The target is a quinoprotein dehydrogenase-associated SoxYZ-like carrier from Alphaproteobacteria.

Target sequence: MFRYGLSLCATLLAGAALAADTPQVPLDDPFASGMWEDHQIAILGDPADIRFDDRVRVFAPAAAEDAFHVPLLIDATAIPDVEEIVVTADYGPIPKILSYFPGEAQAKLALRFKIDQATAVRASVRTKSGSWHVGGTLIDAAGGGCTAPAEAYASDDWEEKLGEIHGRLWAATGRARLIVDHPMDTGLADGIPVFIIRDLSFTNDAGQELARLALSEPVNEDPAFTLYFDPARMPPLLHVSGRDNNGNQIAGTLTGEEVN

Starting binder sequence: ERFRDIFRKLDEETLEELLKEFLQEHDEYDELEPGEIDKIVDKLFDQIKRYFRRLAKNKNLDPDEFYEILEEIFILYLDEFEDEKYRRRR

Predicted structure:
């Protein structure tokens, strides 16, 4: 058609567009939750090229005994050319947990989130070609992690510590880990408005962005992240910057020594 | 040799030995004390059994896949333990 740049219509325009891409529903959704079609449309942008792929591994406890600090490890390093990883829970008031843009980092991320009820958690991995590769796991939970106030407010000095970054780099294994002091309120606890870090950018000394996170409300309080690099490409310093939804700045630098 | 045989024989002592071998290759966790290793093994054992039991229902794993997945689960829980230590020290 015209989009091929064929200009085959030397004397005429083929005016009828080809049928618009129809959303493909994977025939083999291993979790069969009924929410997945809605999330593909609302969160992933209704992609035409999507499949389940067991090379996308999602690790979590089989049962979440602490609904407020559920650990996740996502390993999509077997997928080439990863551009974005979108993390979601099938059930809960806020299904999107975060987007990760690994950039120069490996397509592997550790995080923690608040779980509302027993649910599948999915990592949807978009490649540079536009294909999506989906993995996930089931987590049993009693729930309630999204509706409780952050414990950070109980501390007399929480405002003084807001946005402090703690963490370190380990060059031998290419590991970068940080914790940011922040309440990460979902807006669902009575009388407490939403208060979250929106994004974190990870840059080298040249100012090049090596990785980026875009966070949503279910990311837990005092959020902790691990990023992974090829050890041969590990930066000696990793600068972290970001903002929360009230305009507070988050800034710090990770080195080979523990900070803060 | 098969995943199911390895999994059936997995007990807490074997899990502790595997974790210690992993830690020898991962200096990012070299600040763990011996008592903390015991606590991590206690926390891990039931969760690992549940995870692999669910996984085995839908997939046959070879032994190499078993150990790869086990190491990722170690990372998951080691990082959780570090976070818990940080929260207690605040």
């Amino acid at each position: 058609m015209f989009r091929y740049g064929l200009s085959l219509c030397a004397t005429l325009l083929a005016g009828a567009a080809l049928a618009a891409d129809t959303p493909q529903v994977p025939l083999d959704d291993p979790f069969a939750s009924g929410m997945w079609e809605d999330h593909q449309i609302a969160i992933l942008g209704d992609p035409a090229d999507i499949r389940f792929d067991d090379r996308v591994r999602v690790f979590a406890p089989a049962a979440a005994e602490d609904a407020f600090h559920v650990p996740l490890l996502i390993d999509a390093t077997a997928i080439p050319d990863v551009e974005e990883i979108v993390v979601t829970a099938d059930y809960g008031p806020i299904p999107k947990i975060l987007s990760y843009f690994p950039g120069e980092a490996q397509a592997k991320l550790a995080l923690r989130f608040k779980i509302d009820q027993a649910t599948a958690v999915r990592a949807s991995v978009r490649t540079k070609s536009g294909s999506w590769h989906v993995g996930g796991t089931l987590i049993d939970a009693a729930g309630g992690g999204c509706t409780a106030p952050a414990e950070a407010y109980a501390s007399d000095d929480w405002e003084e510590k807001l946005g402090e970054i703690h963490g370190r780099l380990w060059a031998a294994t290419g590991r970068a880990r940080l914790i940011v002091d922040h309440p990460m309120d979902t807006g669902l606890a009575d009388g407490i408005p939403v208060f979250i870090i929106r994004d974190l950018s990870f840059t080298n000394d040249a100012g090049q962005e090596l990785a980026r996170l875009a966070l949503s409300e279910p990311v837990n309080e005092d959020p902790a992240f691990t990023l992974y690099f090829d050890p041969a490409r590990m930066p000696p310093l990793l600068h972290v910057s970001g903002r929360d939804n009230n305009g507070n700045q988050i800034a710090g630098t990770l080195t080979g020594e523990e900070v803060n | 040799e098969r995943f199911r045989d390895i999994f059936r024989k997995l007990d807490e002592e074997t899990l502790e030995e595997l974790l210690k071998e992993f830690l020898q290759e991962h200096d990012e966790y070299d600040e763990l004390e011996p008592g903390e290793i015991d606590k991590i093994v206690d926390k891990l054992f039931d969760q690992i059994k549940r995870y692999f039991r669910r996984l085995a229902k839908n997939k046959n794993l070879d032994p190499d896949e078993f150990y790869e997945i086990l190491e990722e689960i170690f990372i998951l829980y080691l990082d959780e333990f570090e976070d818990e230590k940080y929260r207690r020290r605040r």

None of these binders has been made or assayed, so every structure and every effect on binding is a computed prediction.

The first candidate combines E80H, in the binder's fourth helix, with R90K at its C-terminus, and is expected to be a stronger binder than the starting design. Binder E80 forms only a salt bridge with target R112. The histidine hydrogen-bonds to that arginine and also rests against it and against target H69 and P71, so a ring may fill this site better than a carboxylate. K90 preserves the salt bridges to target D181 and D222, while binder E84 takes up the pairing with R112. The two contributions cannot be separated here, and both mutations are carried forward in what becomes the current lead.

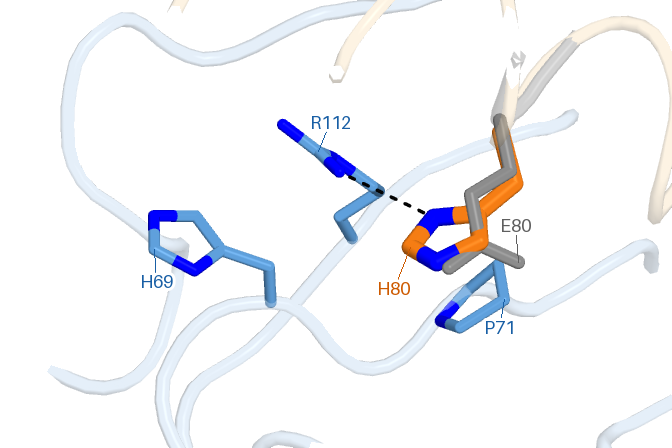
E80H beside target H69, P71 and R112, with the old side chain in gray, the new one in orange and target residues in blue. Each close-up shows one of several predicted models, with close polar atoms joined by dashes; the text follows the consensus of the predictions, so the two can differ.

Y77I, also in the fourth helix, is predicted to be strongly deleterious. The binder's tyrosine lies against target P61, whereas isoleucine finds no lasting partner, and binder R54 loses its hold on target A62 and L138. Aromatic rings stack well on proline, and a shorter, branched side chain probably cannot reach this one. Y77 is retained.

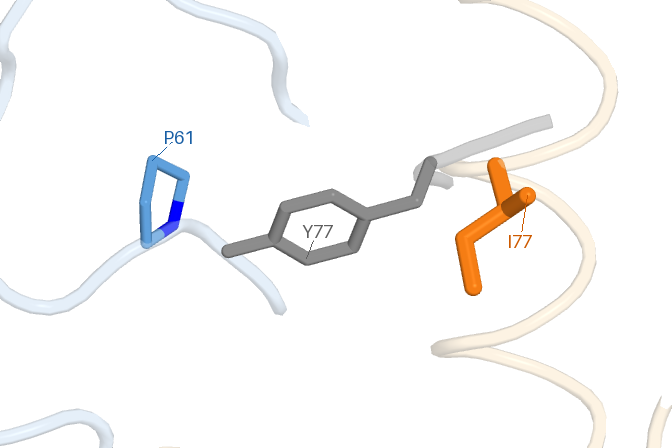
Y77I and target P61.

With D83S, a little further along that helix, the predicted effect is positive. The binder's aspartate forms salt bridges with target R112 and R177; serine gives these up but still touches R112 and hydrogen-bonds to R177. Elsewhere, binder D79 gains a hydrogen bond to target T226, and binder Y29 settles against target R175. A small polar group may fit between the arginines more comfortably, although opposite charges would seem the obvious match. This candidate becomes the current lead, carrying E80H, D83S and R90K.

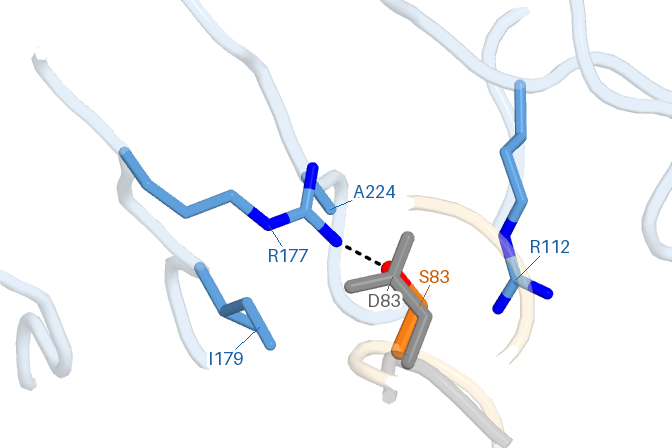
D83S among target R112, R177, I179 and A224.

H26T, in a binder loop, gives a candidate that is less likely to bind, by the model. The histidine has no persistent contact with the target, and threonine adds one with target T173. However, binder E28 stops packing against target T173 and R175, despite forming a salt bridge with the latter, and binder Y29 also leaves R175. The new contact seems to come at the expense of its neighbors, and H26 stays.

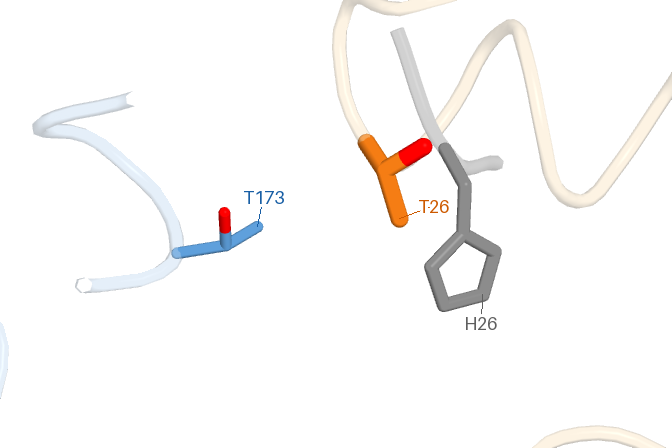
H26T next to target T173.

The next candidate pairs two loop mutations, E28P and D62T, and is expected to be a much weaker binder. In the current lead, binder E28 lies across target W170, T173 and R175. Proline is left with a backbone hydrogen bond to W170, and binder Y29 again loses R175. Binder position 62 makes no stable contact as either aspartate or threonine. Suspicion therefore falls on the proline, though the pair cannot establish this, and neither mutation is kept.

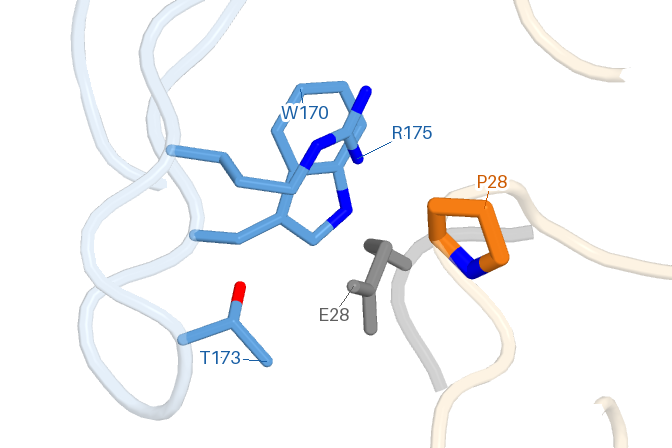
E28P with target W170, T173 and R175.

E28P alone is also predicted to be highly deleterious, so it suffices for a large loss without D62T. Here the proline only grazes target W170 and T173, and hydrogen bonds from binder Q47 and R54 to the target backbone disappear. Proline lacks the reach of glutamate and restricts the backbone, either of which could unseat this loop. The current lead keeps E28.

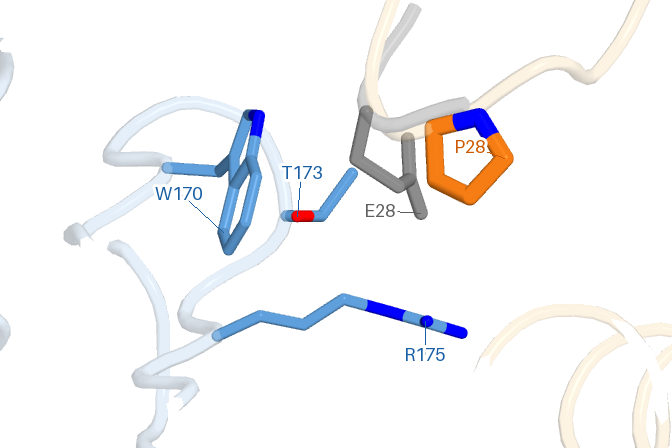
The single mutation E28P, near target W170, T173 and R175.

K90R restores the original C-terminal residue, and its predicted effect is neutral. Arginine, like lysine, forms salt bridges with target D181 and D222, so this acidic site appears to accept either positive side chain. The result also suggests that E80H supplied most of the first candidate's gain, although the comparison is now made with S83 present. K90 remains in place.

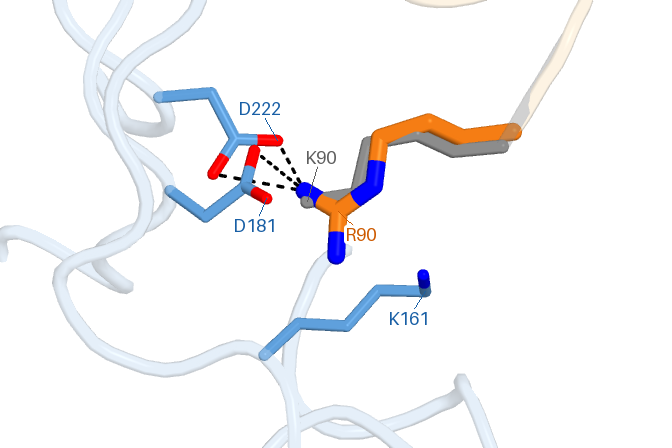
K90R with target K161, D181 and D222.

For Y29L in the binder loop together with R50K in the third helix, the predicted effect is negative. Binder Y29 leans on target R175, while binder R50 touches target A62 and forms a salt bridge with target D140; neither replacement keeps a consistent contact. Leucine offers no aromatic face to an arginine, and lysine, though still positive, lacks arginine's longer reach and broad guanidinium group. Either could explain the loss, and both are discarded.

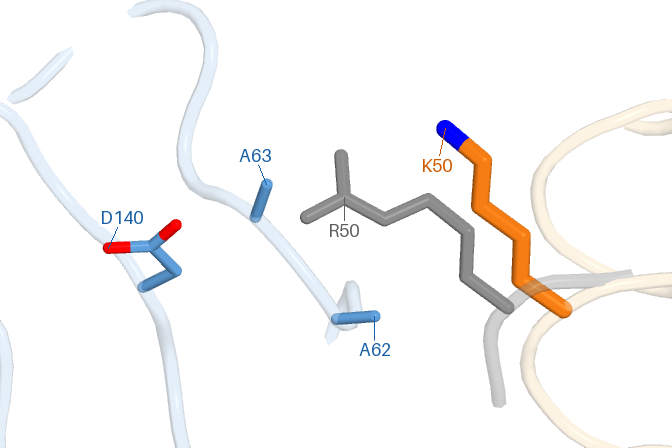
R50K beside target A62, A63 and D140.

Combining R54E in the third helix with L76I in the fourth makes the candidate far less likely to bind, by the model. Binder R54 hydrogen-bonds to the backbone of target L138 and pairs with target D140. Glutamate does neither, and is presumably repelled by the aspartate. Binder L76 sits in a hydrophobic patch formed by target F59, A60, P71, L72 and L73, where isoleucine misses L72. Charge reversal and altered shape are both plausible causes, and the current lead is unchanged.

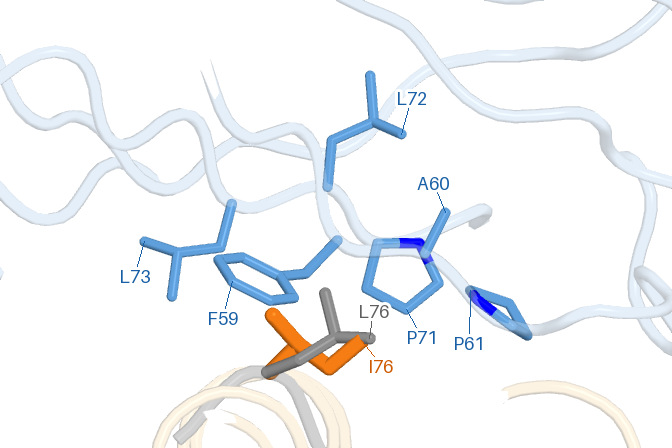
L76I against target F59, A60, P61, P71, L72 and L73.

P63E, at the start of the binder's fourth helix, is predicted to be neutral. Neither residue engages the target, which is consistent with the lack of effect. The salt bridge between binder R54 and target D140 disappears, as it does with K90R, so that pairing seems dispensable by itself. The mutation is not adopted.

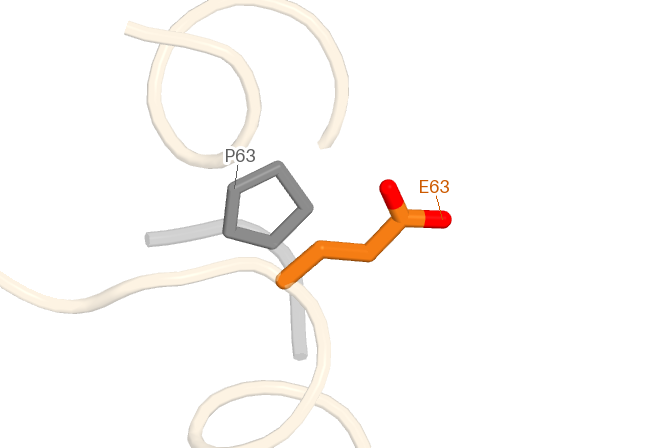
P63E, with no target residue close enough to be drawn.

A candidate with L18F in the second helix and E72N in the fourth is expected to bind about as well as the current lead. Binder position 18 stays clear of the target in both forms. Binder E72 packs against target F59 and L73 and forms a salt bridge with target K108, but lies near the like charge of target D75. Asparagine keeps the packing and hydrogen-bonds to both charged residues, so relief of repulsion may offset the lost salt bridge. Neither mutation is carried forward.

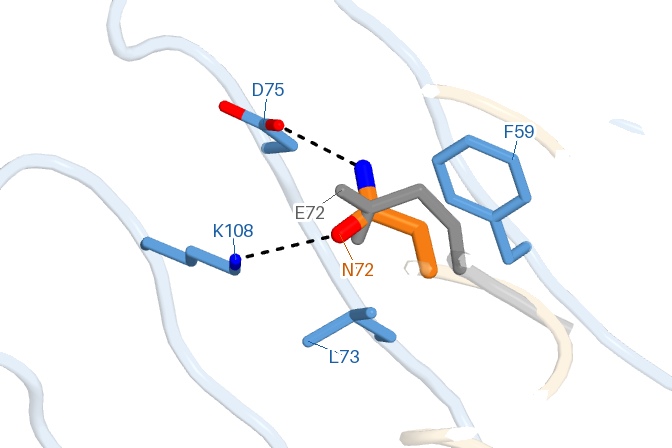
E72N among target F59, L73, D75 and K108.

The predicted effect of E31V, in a binder loop, together with K90Q at the C-terminus is strongly negative. Binder E31 merely brushes target R168, and valine makes no regular contact. Glutamine at position 90 abandons the salt bridges with target D181 and D222 for a hydrogen bond to target K161. Since lysine and arginine both serve here, loss of the positive charge is the likelier cause, although E31V may contribute. Both are set aside.

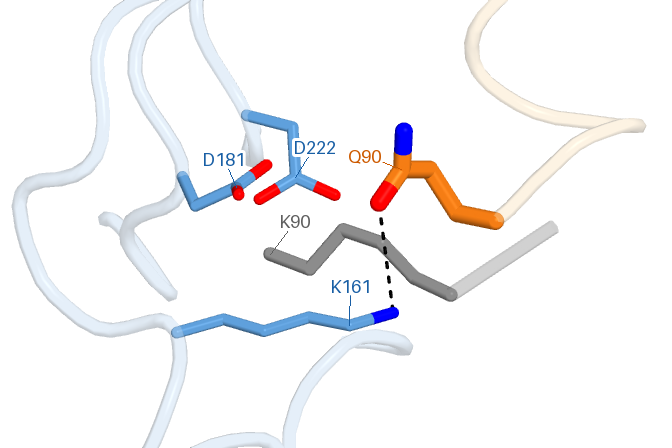
K90Q near target K161, D181 and D222.

L76I with R87H, both in the fourth helix, is expected to yield a far weaker binder. This time the isoleucine loses target P71 as well as L72. Binder R87 rests on target H69 and forms a salt bridge with target E151, whereas histidine makes hydrogen bonds to target E151 and D222 instead. Both candidates containing L76I fare badly, which hints that branching close to the backbone suits the patch poorly, but the mutation is never examined alone. L76 and R87 are retained.

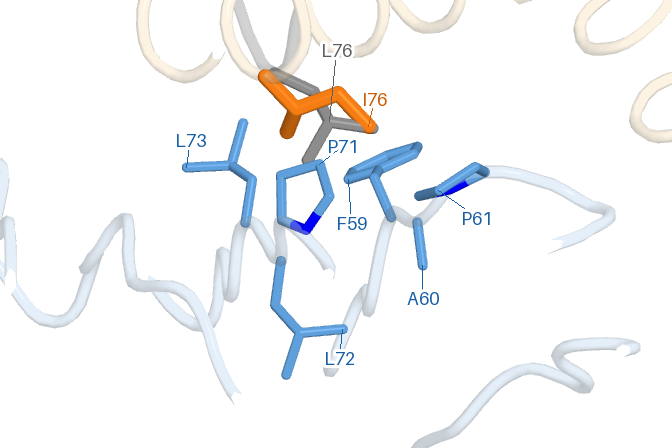
L76I in the candidate with R87H, shown with target F59, A60, P61, P71, L72 and L73.

L76M and D79L, on adjacent turns of the same helix, are together predicted to be severely deleterious. No reliable binding arrangement emerges, so only the old contacts can inform an explanation. Binder D79 forms a salt bridge with target R175 and hydrogen-bonds to target T226, neither of which a leucine side chain can do. The more flexible methionine may also fit the hydrophobic patch less snugly than L76. The current lead takes neither.

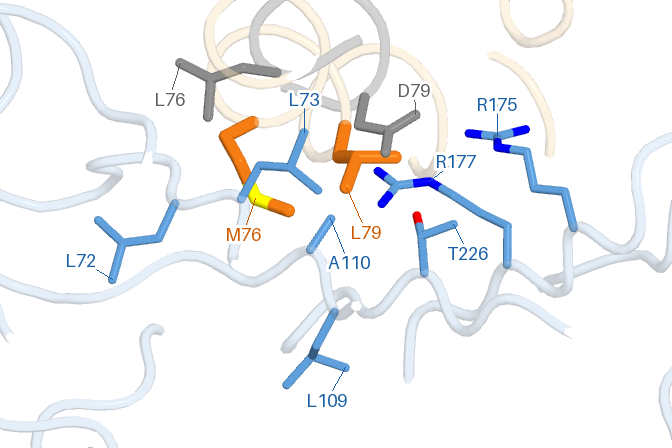
L76M and D79L, laid onto the current lead's pose, with target L72, L73, A110, R175, R177 and T226.

Y86R, near the end of the fourth helix, leaves the candidate much less likely to bind, by the model. Binder Y86 packs against target H166, I179 and D181 and hydrogen-bonds to the aspartate. The arginine variant cannot be placed on the target with confidence. Although arginine could in principle pair with D181, the site probably needs the tyrosine's ring against the histidine and isoleucine, and Y86 stays.

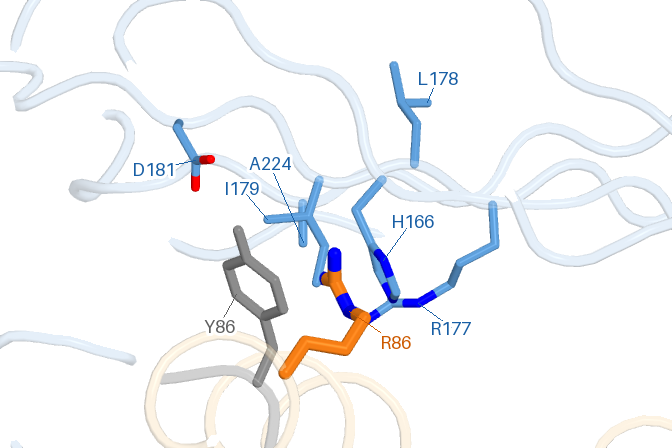
Y86R, laid onto the current lead's pose, with target H166, R177, I179 and D181.

The best design overall carries E80H, D83S and R90K. It is expected to be a much stronger binder than the starting design, and its interface is modelled with confidence.

Final binder sequence: ERFRDIFRKLDEETLEELLKEFLQEHDEYDELEPGEIDKIVDKLFDQIKRYFRRLAKNKNLDPDEFYEILEEIFILYLDHFESEKYRRRK

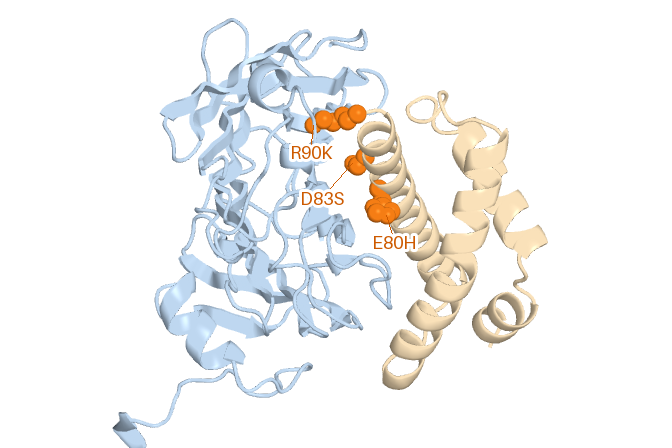
The final complex, with the target in pale blue, the binder in pale orange and the side chains that differ from the start as orange spheres.

The predictions favor a binder whose fourth helix carries the interface, with aromatic residues at Y77 against target P61 and at Y86 against target H166 and I179. Around the target's arginines they favor histidine at binder position 80 and a small polar serine at 83 over acidic residues, and opposite target D181 and D222 they favor lysine or arginine at 90. Binder E28 should keep its hold on target W170, T173 and R175, with H26 left intact nearby. On the weaker evidence of paired mutations, the binder also does best with leucine at 76 in the patch around target F59, aspartate at 79, tyrosine at 29 and arginines at 50, 54 and 87, while positions 18, 63 and 72 appear more tolerant. The changes to avoid are proline at 28, loss of either tyrosine ring in the fourth helix and, probably, removal of the positive charge at 90.